# Reshaping a minibinder against a mussel protein domain

The surface covered by this binder was built mainly from β-strands, with hydrophobic side chains along its middle and polar, often charged loops around its rim. It belonged to an endonuclease/exonuclease/phosphatase domain-containing protein from Mytilus coruscus.

Our target: MMDYTVYRKDRPPSTNNLSYGGVLVAITTNLLSEEIRDLQTDSESIWVQINMTNVRKLIVGSYYRPPSDNGTSIEQLKTSLDRINQNAKSTIILGGDFNLGHINWDIPCTIPSKPDIKLHEQLLNIINEHSLEQIVKKPTRGDRTLDLILTNIPSIVNKVETMPPIGNADHDIVYAECALSLKRNKKITRKTN

Our starting minibinder, 63 residues long: MAESSWERAARLLREREAEVGGDPEVFRIVFMSGDGHLNVALEPDESLVDYLERAARENRRRR

Predicted complex (target, then binder):
Amino acid sequence: MMDYTVYRKDRPPSTNNLSYGGVLVAITTNLLSEEIRDLQTDSESIWVQINMTNVRKLIVGSYYRPPSDNGTSIEQLKTSLDRINQNAKSTIILGGDFNLGHINWDIPCTIPSKPDIKLHEQLLNIINEHSLEQIVKKPTRGDRTLDLILTNIPSIVNKVETMPPIGNADHDIVYAECALSLKRNKKITRKTN
Amino acid sequence: MAESSWERAARLLREREAEVGGDPEVFRIVFMSGDGHLNVALEPDESLVDYLERAARENRRRR
Repeated sequence: MMDYTVYRKDRPPSTNNLSYGGVLVAITTNLLSEEIRDLQTDSESIWVQINMTNVRKLIVGSYYRPPSDNGTSIEQLKTSLDRINQNAKSTIILGGDFNLGHINWDIPCTIPSKPDIKLHEQLLNIINEHSLEQIVKKPTRGDRTLDLILTNIPSIVNKVETMPPIGNADHDIVYAECALSLKRNKKITRKTN
Repeated sequence: MAESSWERAARLLREREAEVGGDPEVFRIVFMSGDGHLNVALEPDESLVDYLERAARENRRRR
């Protein structure tokens, strides 16, 4: 029987005594994990270290960008990512709701003539700078992919799946199955022809 | 009685657990983020599935 270790950062209660929103990441308990508070910023994000078997260290993040953000939250995400890479390249899986739907992830590039192009470019620049690949293949909100998984180790992610949204029903839960070792059969990550 | 989104998430996570069967070569990550999804506080040492089921009960009372 396998449980999850849950890490979350809740949004402070509003002045109207409403408490809603935040970030959560849950990791199965077959791995030791711990929160990395040194990566915390004022953004809605949480960072966790996983000690994988046979010496690999993995950093898992959960991040939420509010739709009202004009770039400050993305820069704080960049700050966290820069801190991860100061000493040595680490393996990263970052999941989150970015609320930036105007990217064609097949290329990848921004979609011309869409709003907030500078914010979308800012995100793509950060992704490129840290050698991350976006691996969510299905839309998460209508025709747009707002919930992303960004990783520099896509070979260990065997399955990505969205589940029905909870709470106010705005966004899906994102679920990932990952291998403990870097060697795996490619048959489940290849699209059929 | 119709299944709430919280109950469905708990059920699907239990199904994924049964499918993998405790395979020692696999671990799982669940991400949740955004507005309104965490309106019920998680308690220390509460399992994710138990949390989702309790949140379903709490949200039913608030409605």

Every structure and outcome here was a computational prediction; none came from an assay. At each step, a script changed the template, meaning the best design so far. Changed residues always belonged to the binder, and the partners they touched to the target.

## The binder's strand and its flanks

We began with Pro24Ile, at a loop proline that only grazed target Asn30 and Leu180. The change was predicted to diminish binding sharply, and no reliable pose emerged. With so little contact to lose, proline's rigidity may have been what mattered, setting up the strand that followed.

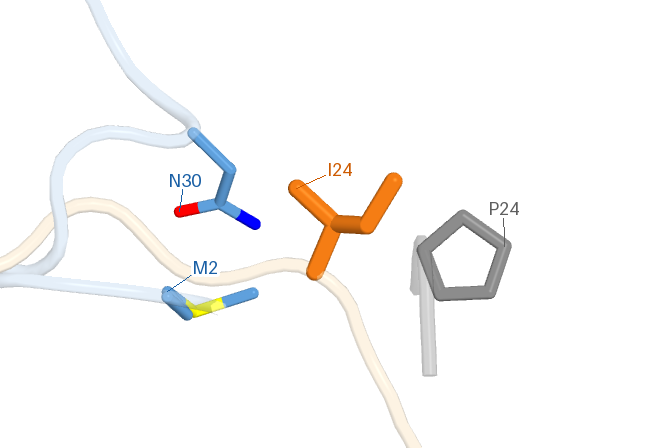
Pro24Ile laid onto the template's pose, with the old side chain gray, the new one orange, and target Met2 and Asn30 blue. Only one of the repeated predictions is pictured each time, with dashes for its possible hydrogen bonds; the discussion ignores those that don't recur across predictions.

Step 2 combined Leu13Phe/Arg28Lys/Met32Ala. Leu13 had rested against target Met163 and Tyr175, Arg28 against Thr28 and Tyr175, and Met32 against Leu24, Ile166 and Ile173. The trio was predicted to be deleterious. Phenylalanine lost Tyr175, lysine gained Tyr4 but dropped a hydrogen bond to Tyr175, and alanine reached neither isoleucine. Any of these losses could have contributed.

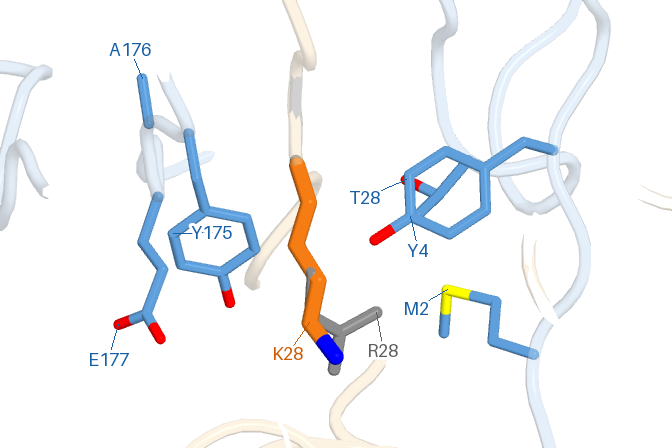
Arg28Lys beside target Tyr4, Thr28, Tyr175 and Glu177.

Next came Glu17Ile, in the first helix, where glutamate had touched target Met2 and hydrogen-bonded to its backbone. This was predicted to diminish binding. The binder could not be placed with confidence, perhaps because isoleucine's side chain could not supply that bond.

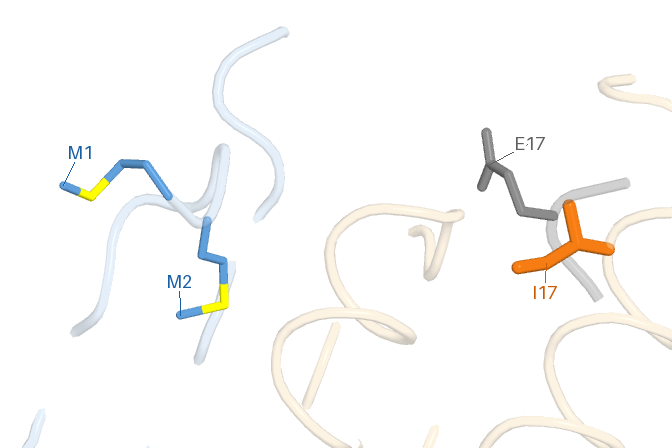
Glu17Ile near target Met1 and Met2.

Arg28Leu replaced the strand arginine that lay against target Thr28 and hydrogen-bonded to Tyr175. It was predicted to be strongly deleterious, leaving no trustworthy pose. A shorter, purely hydrophobic side chain probably lacked the reach and polar tip that suited this spot.

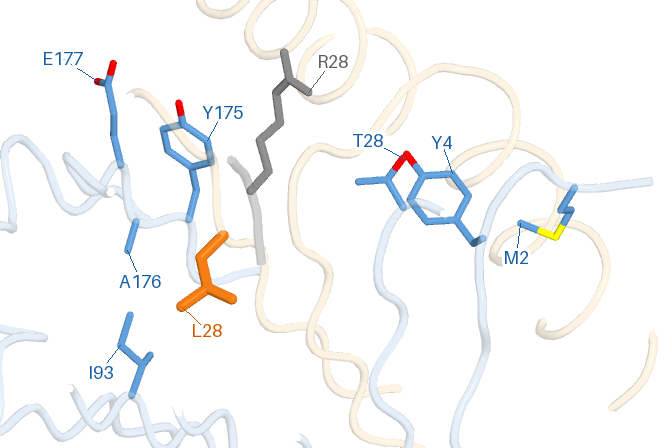
Arg28Leu among target Tyr4, Thr28, Tyr175 and Glu177.

With Gly34Lys we moved to the strand's end, where glycine had paired with the backbone of target Gly22. The change was predicted to be neutral and was not kept. Lysine preserved that pairing, which may explain the tolerance, although binder Ser33 lost its contacts.

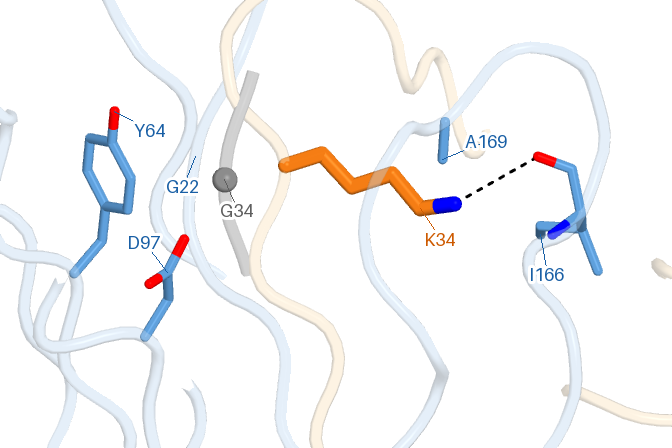
Gly34Lys with target Gly22, Tyr64 and Asp97.

Step 6 was Val30Phe. Valine had touched target Tyr4 and paired with the backbone of Ala26. Phenylalanine was predicted to diminish binding greatly, and the complex had no dependable arrangement. Its rigid ring was plausibly too bulky for the space.

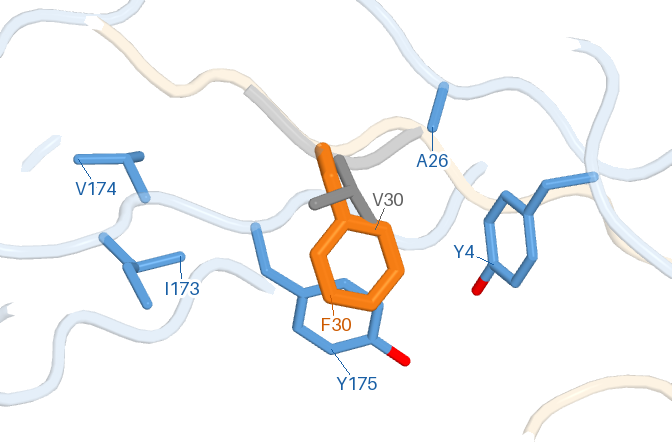
Val30Phe among target Tyr4, Ala26, Ile173 and Tyr175.

Next door, Phe31Asn replaced a ring nestled among target Val25, Val60, Ser62, Gly95, Ile149 and Val174. The substitution was predicted to be severely deleterious. No convincing pose remained, presumably because a small polar amide could not fill this largely hydrophobic pocket.

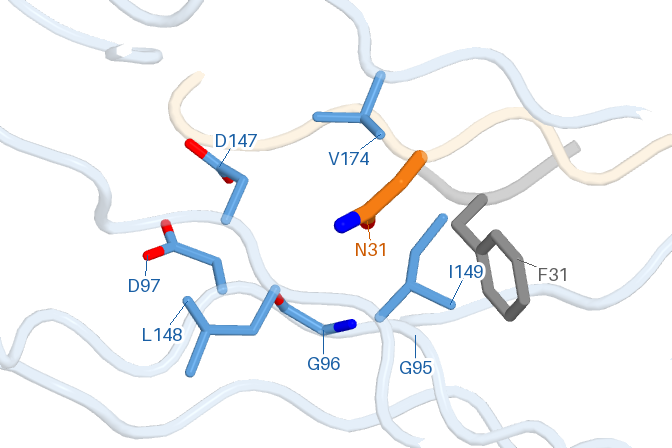
Phe31Asn near target Gly95, Ile149 and Val174.

Then came Ser33Thr, where serine had touched target Val23 and hydrogen-bonded to the backbone of Asp97. It was predicted to boost binding and entered the template. Threonine kept Val23 but lost the hydrogen bond, so the contacts did not explain the gain. Its small, β-branched side chain may have steadied the strand.

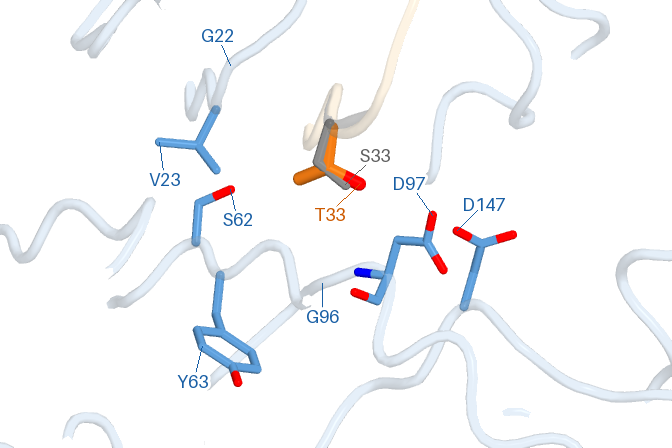
Ser33Thr beside target Val23, Ser62 and Asp97.

On this template, Arg28Thr removed a side chain lying against target Tyr4, Thr28, Tyr175 and Glu177. It was predicted to diminish binding steeply, with no credible pose. Like leucine, threonine lacked length and positive charge, both likely useful beside aromatic rings and a glutamate.

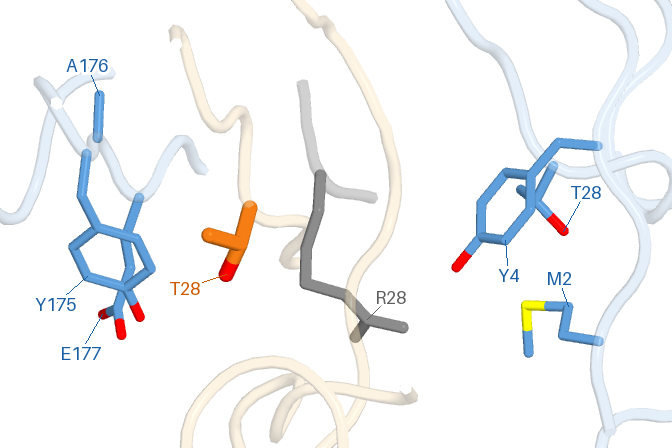
Arg28Thr with target Tyr4, Thr28, Tyr175 and Glu177.

## The long loop, the helices and the strand

Step 10, Leu42Lys, changed a loop leucine that touched target Val6. It was predicted to be beneficial and was carried forward. Lysine still touched Val6, while binder Ser5 gained contacts with target Met163, His171 and Ile173, and binder Arg16 lost its salt bridge to Glu161. Lysine may have suited this edge by packing with its stem while leaving its charge in water.

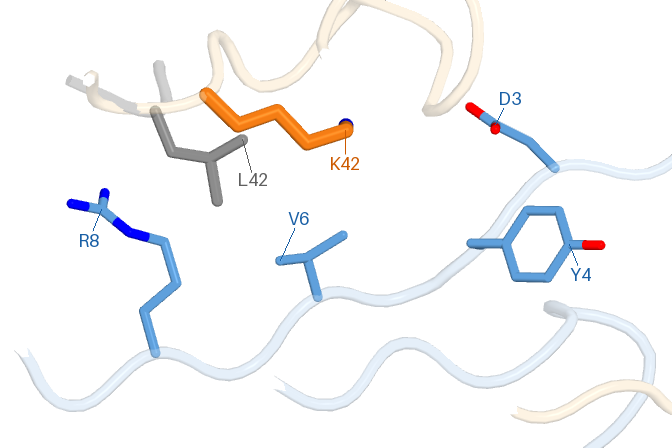
Leu42Lys near target Asp3, Tyr4, Val6 and Arg8.

In the second helix, Asn59Leu changed a residue that merely brushed target Ala169. It was predicted to be highly deleterious. Leucine found no lasting partner, the pose shifted, and binder Ser5 lost its hold on target Met163 and Asp170. The damage therefore seemed indirect.

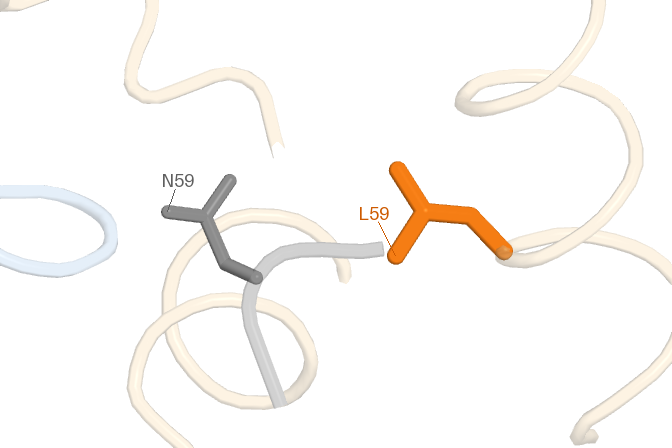
Asn59Leu, with the old binder laid onto the new pose and no target residue near enough to draw.

Step 12 brought Phe27Val/Thr33Tyr/Asn39Ala. Phe27 had sat among target Leu31, Leu58, Cys178, Ala179 and Leu180; Thr33 had touched Val23 and Tyr64; Asn39 had hydrogen-bonded to Ser19 and Gly21. Together they were predicted to diminish binding markedly. Valine packed only against Leu180 and alanine lost the hydrogen bonds, though tyrosine added contacts around Gly96. The losses apparently outweighed the additions, but no single change could be blamed.

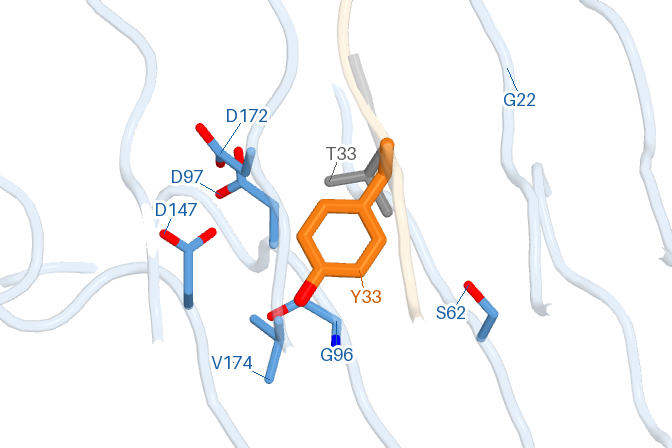
Thr33Tyr among target Gly96, Asp97 and Asp172.

In the first helix, Trp6Phe replaced a ring that touched target His171 and hydrogen-bonded to Asp170. This was predicted to be neutral, so the template stood. Phenylalanine lay against His171 and Ile173, perhaps making up in packing for the missing bond.

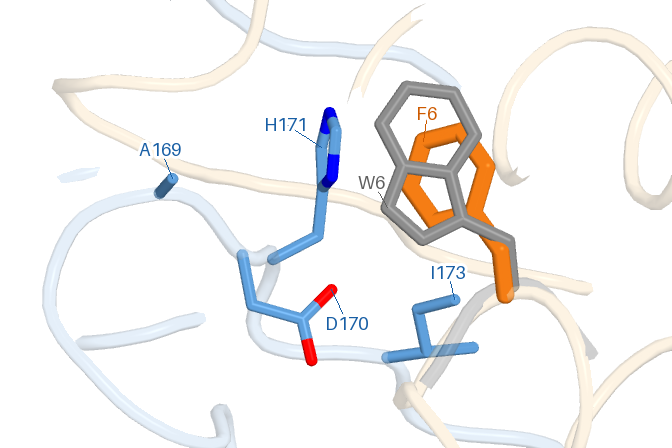
Trp6Phe beside target Asp170, His171 and Ile173.

Ser5Arg/Trp6Arg/Phe27Leu followed. Ser5 and Trp6 had both engaged target Asp170 and His171, while Phe27 filled its leucine-lined pocket. The combination was predicted to be deleterious. Both arginines only skimmed the target loop, and leucine lost Leu58 and Ala179 while gaining Ile50. A loosened helix was one plausible cause, though the changes were not separated.

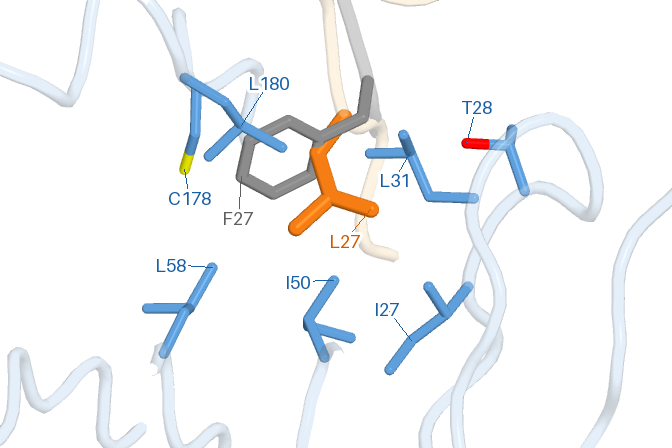
Phe27Leu among target Leu31, Ile50, Leu58 and Leu180.

Gly36Pro altered a loop glycine in faint contact with target Tyr20, Asn168 and Ala169. Proline was predicted to diminish binding. It just reached Gly21, and binder Ser5 and Trp6 lost some contacts. Its constrained backbone may have distorted the turn.

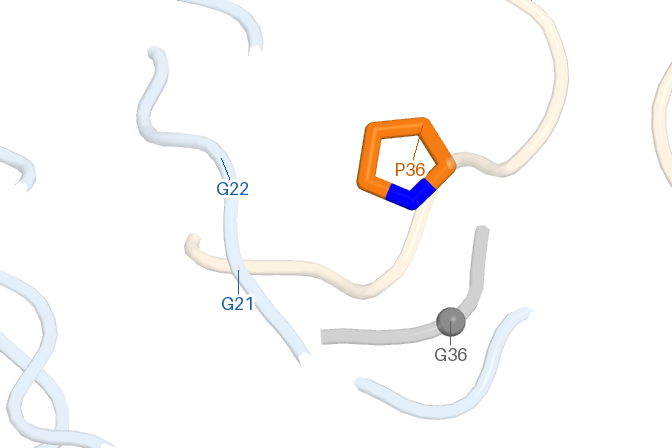
Gly36Pro near target Gly21 and Gly22, with the old binder laid onto the new pose.

Step 16 joined Trp6Phe/Met32Ala/His37Ala. All three original side chains had touched target His171, with Met32 also reaching Leu24 and Ile173. The set was predicted to boost binding and became the template. Phe6 met His171 and Ile173, Ala32 kept Leu24, and Ala37 fitted against Asp170 and His171, with both alanines retaining their backbone pairing. Smaller side chains may have eased crowding around His171. Trp6Phe alone had been neutral and Met32Ala had appeared in a deleterious trio, so the credit stayed with the set.

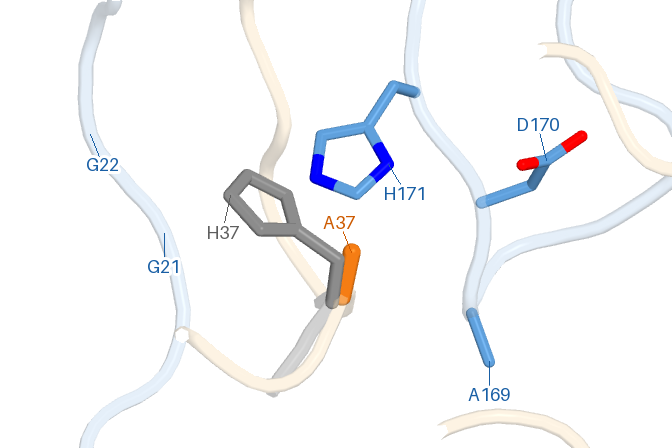
His37Ala beside target Gly21, Asp170 and His171.

Next was Phe27Leu/Val30Met/Gly36Ser. Phe27 had occupied its usual pocket, while Val30 and Gly36 paired with the backbones of target Ala26 and Asn168. The changes were predicted to be neutral overall and were not adopted. Leucine settled against Ile27, Ile50 and Leu180, flexible methionine reached Ile173, and serine hydrogen-bonded to the Asn168 backbone. Gains and losses may have cancelled.

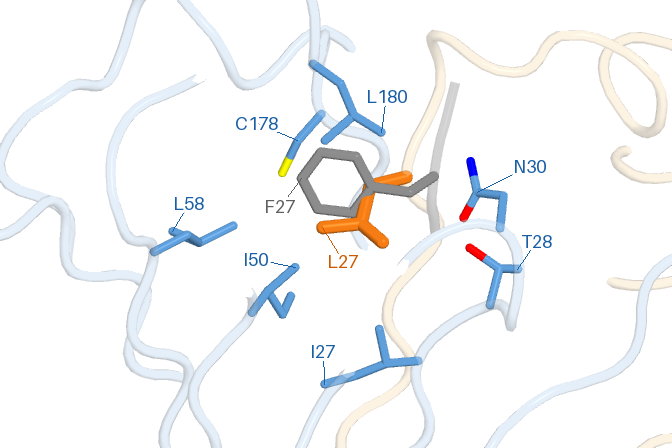
Phe27Leu with target Ile27, Ile50, Leu58 and Leu180.

Leu12Phe changed a first-helix leucine resting on target Glu161, Met163 and Tyr175. It was predicted to be strongly deleterious. Phenylalanine kept the same partners, but binder Ser5 lost Met163 and Ile173, and binder Leu13 lost Tyr4. The larger ring may have wedged the helix away.

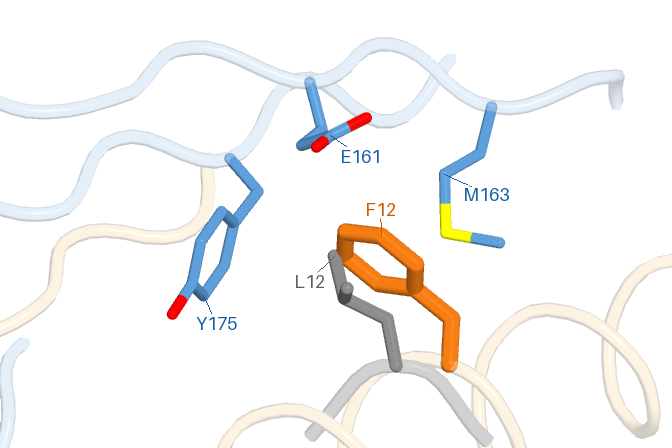
Leu12Phe against target Glu161, Met163 and Tyr175.

## The interface as a whole

The best design carried Trp6Phe/Met32Ala/Ser33Thr/His37Ala/Leu42Lys. Together these changes were predicted to boost binding greatly over the start, with a confidently modelled interface.

Its sequence: MAESSFERAARLLREREAEVGGDPEVFRIVFATGDGALNVAKEPDESLVDYLERAARENRRRR

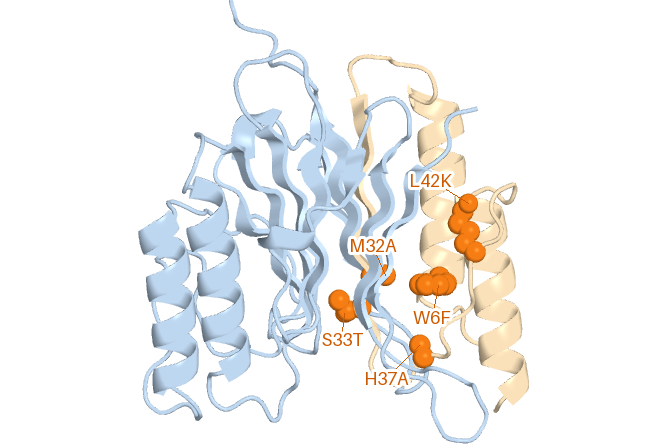
The final complex, with the target pale blue, the binder pale orange and the changed side chains as orange spheres.

So what did this target want? The predictions favored a binder strand paired with target backbone on both sides. Along it, they favored a large hydrophobic side chain at 31, a long, positively charged one at 28, and threonine at 33. Phenylalanine filled the pocket at 27, although leucine was tolerated in one combination.

Around the strand, they favored lysine at 42 and the smaller set of Phe6, Ala32 and Ala37, with binder Ser5 and Asn39 hydrogen-bonding to the target's loops. They disfavored phenylalanine at 12 or 30, proline at 36, and aliphatic replacements for binder Glu17, Pro24 or Asn59. Those last two hardly touched the target, so sparse contact did not mean that a position was free to change.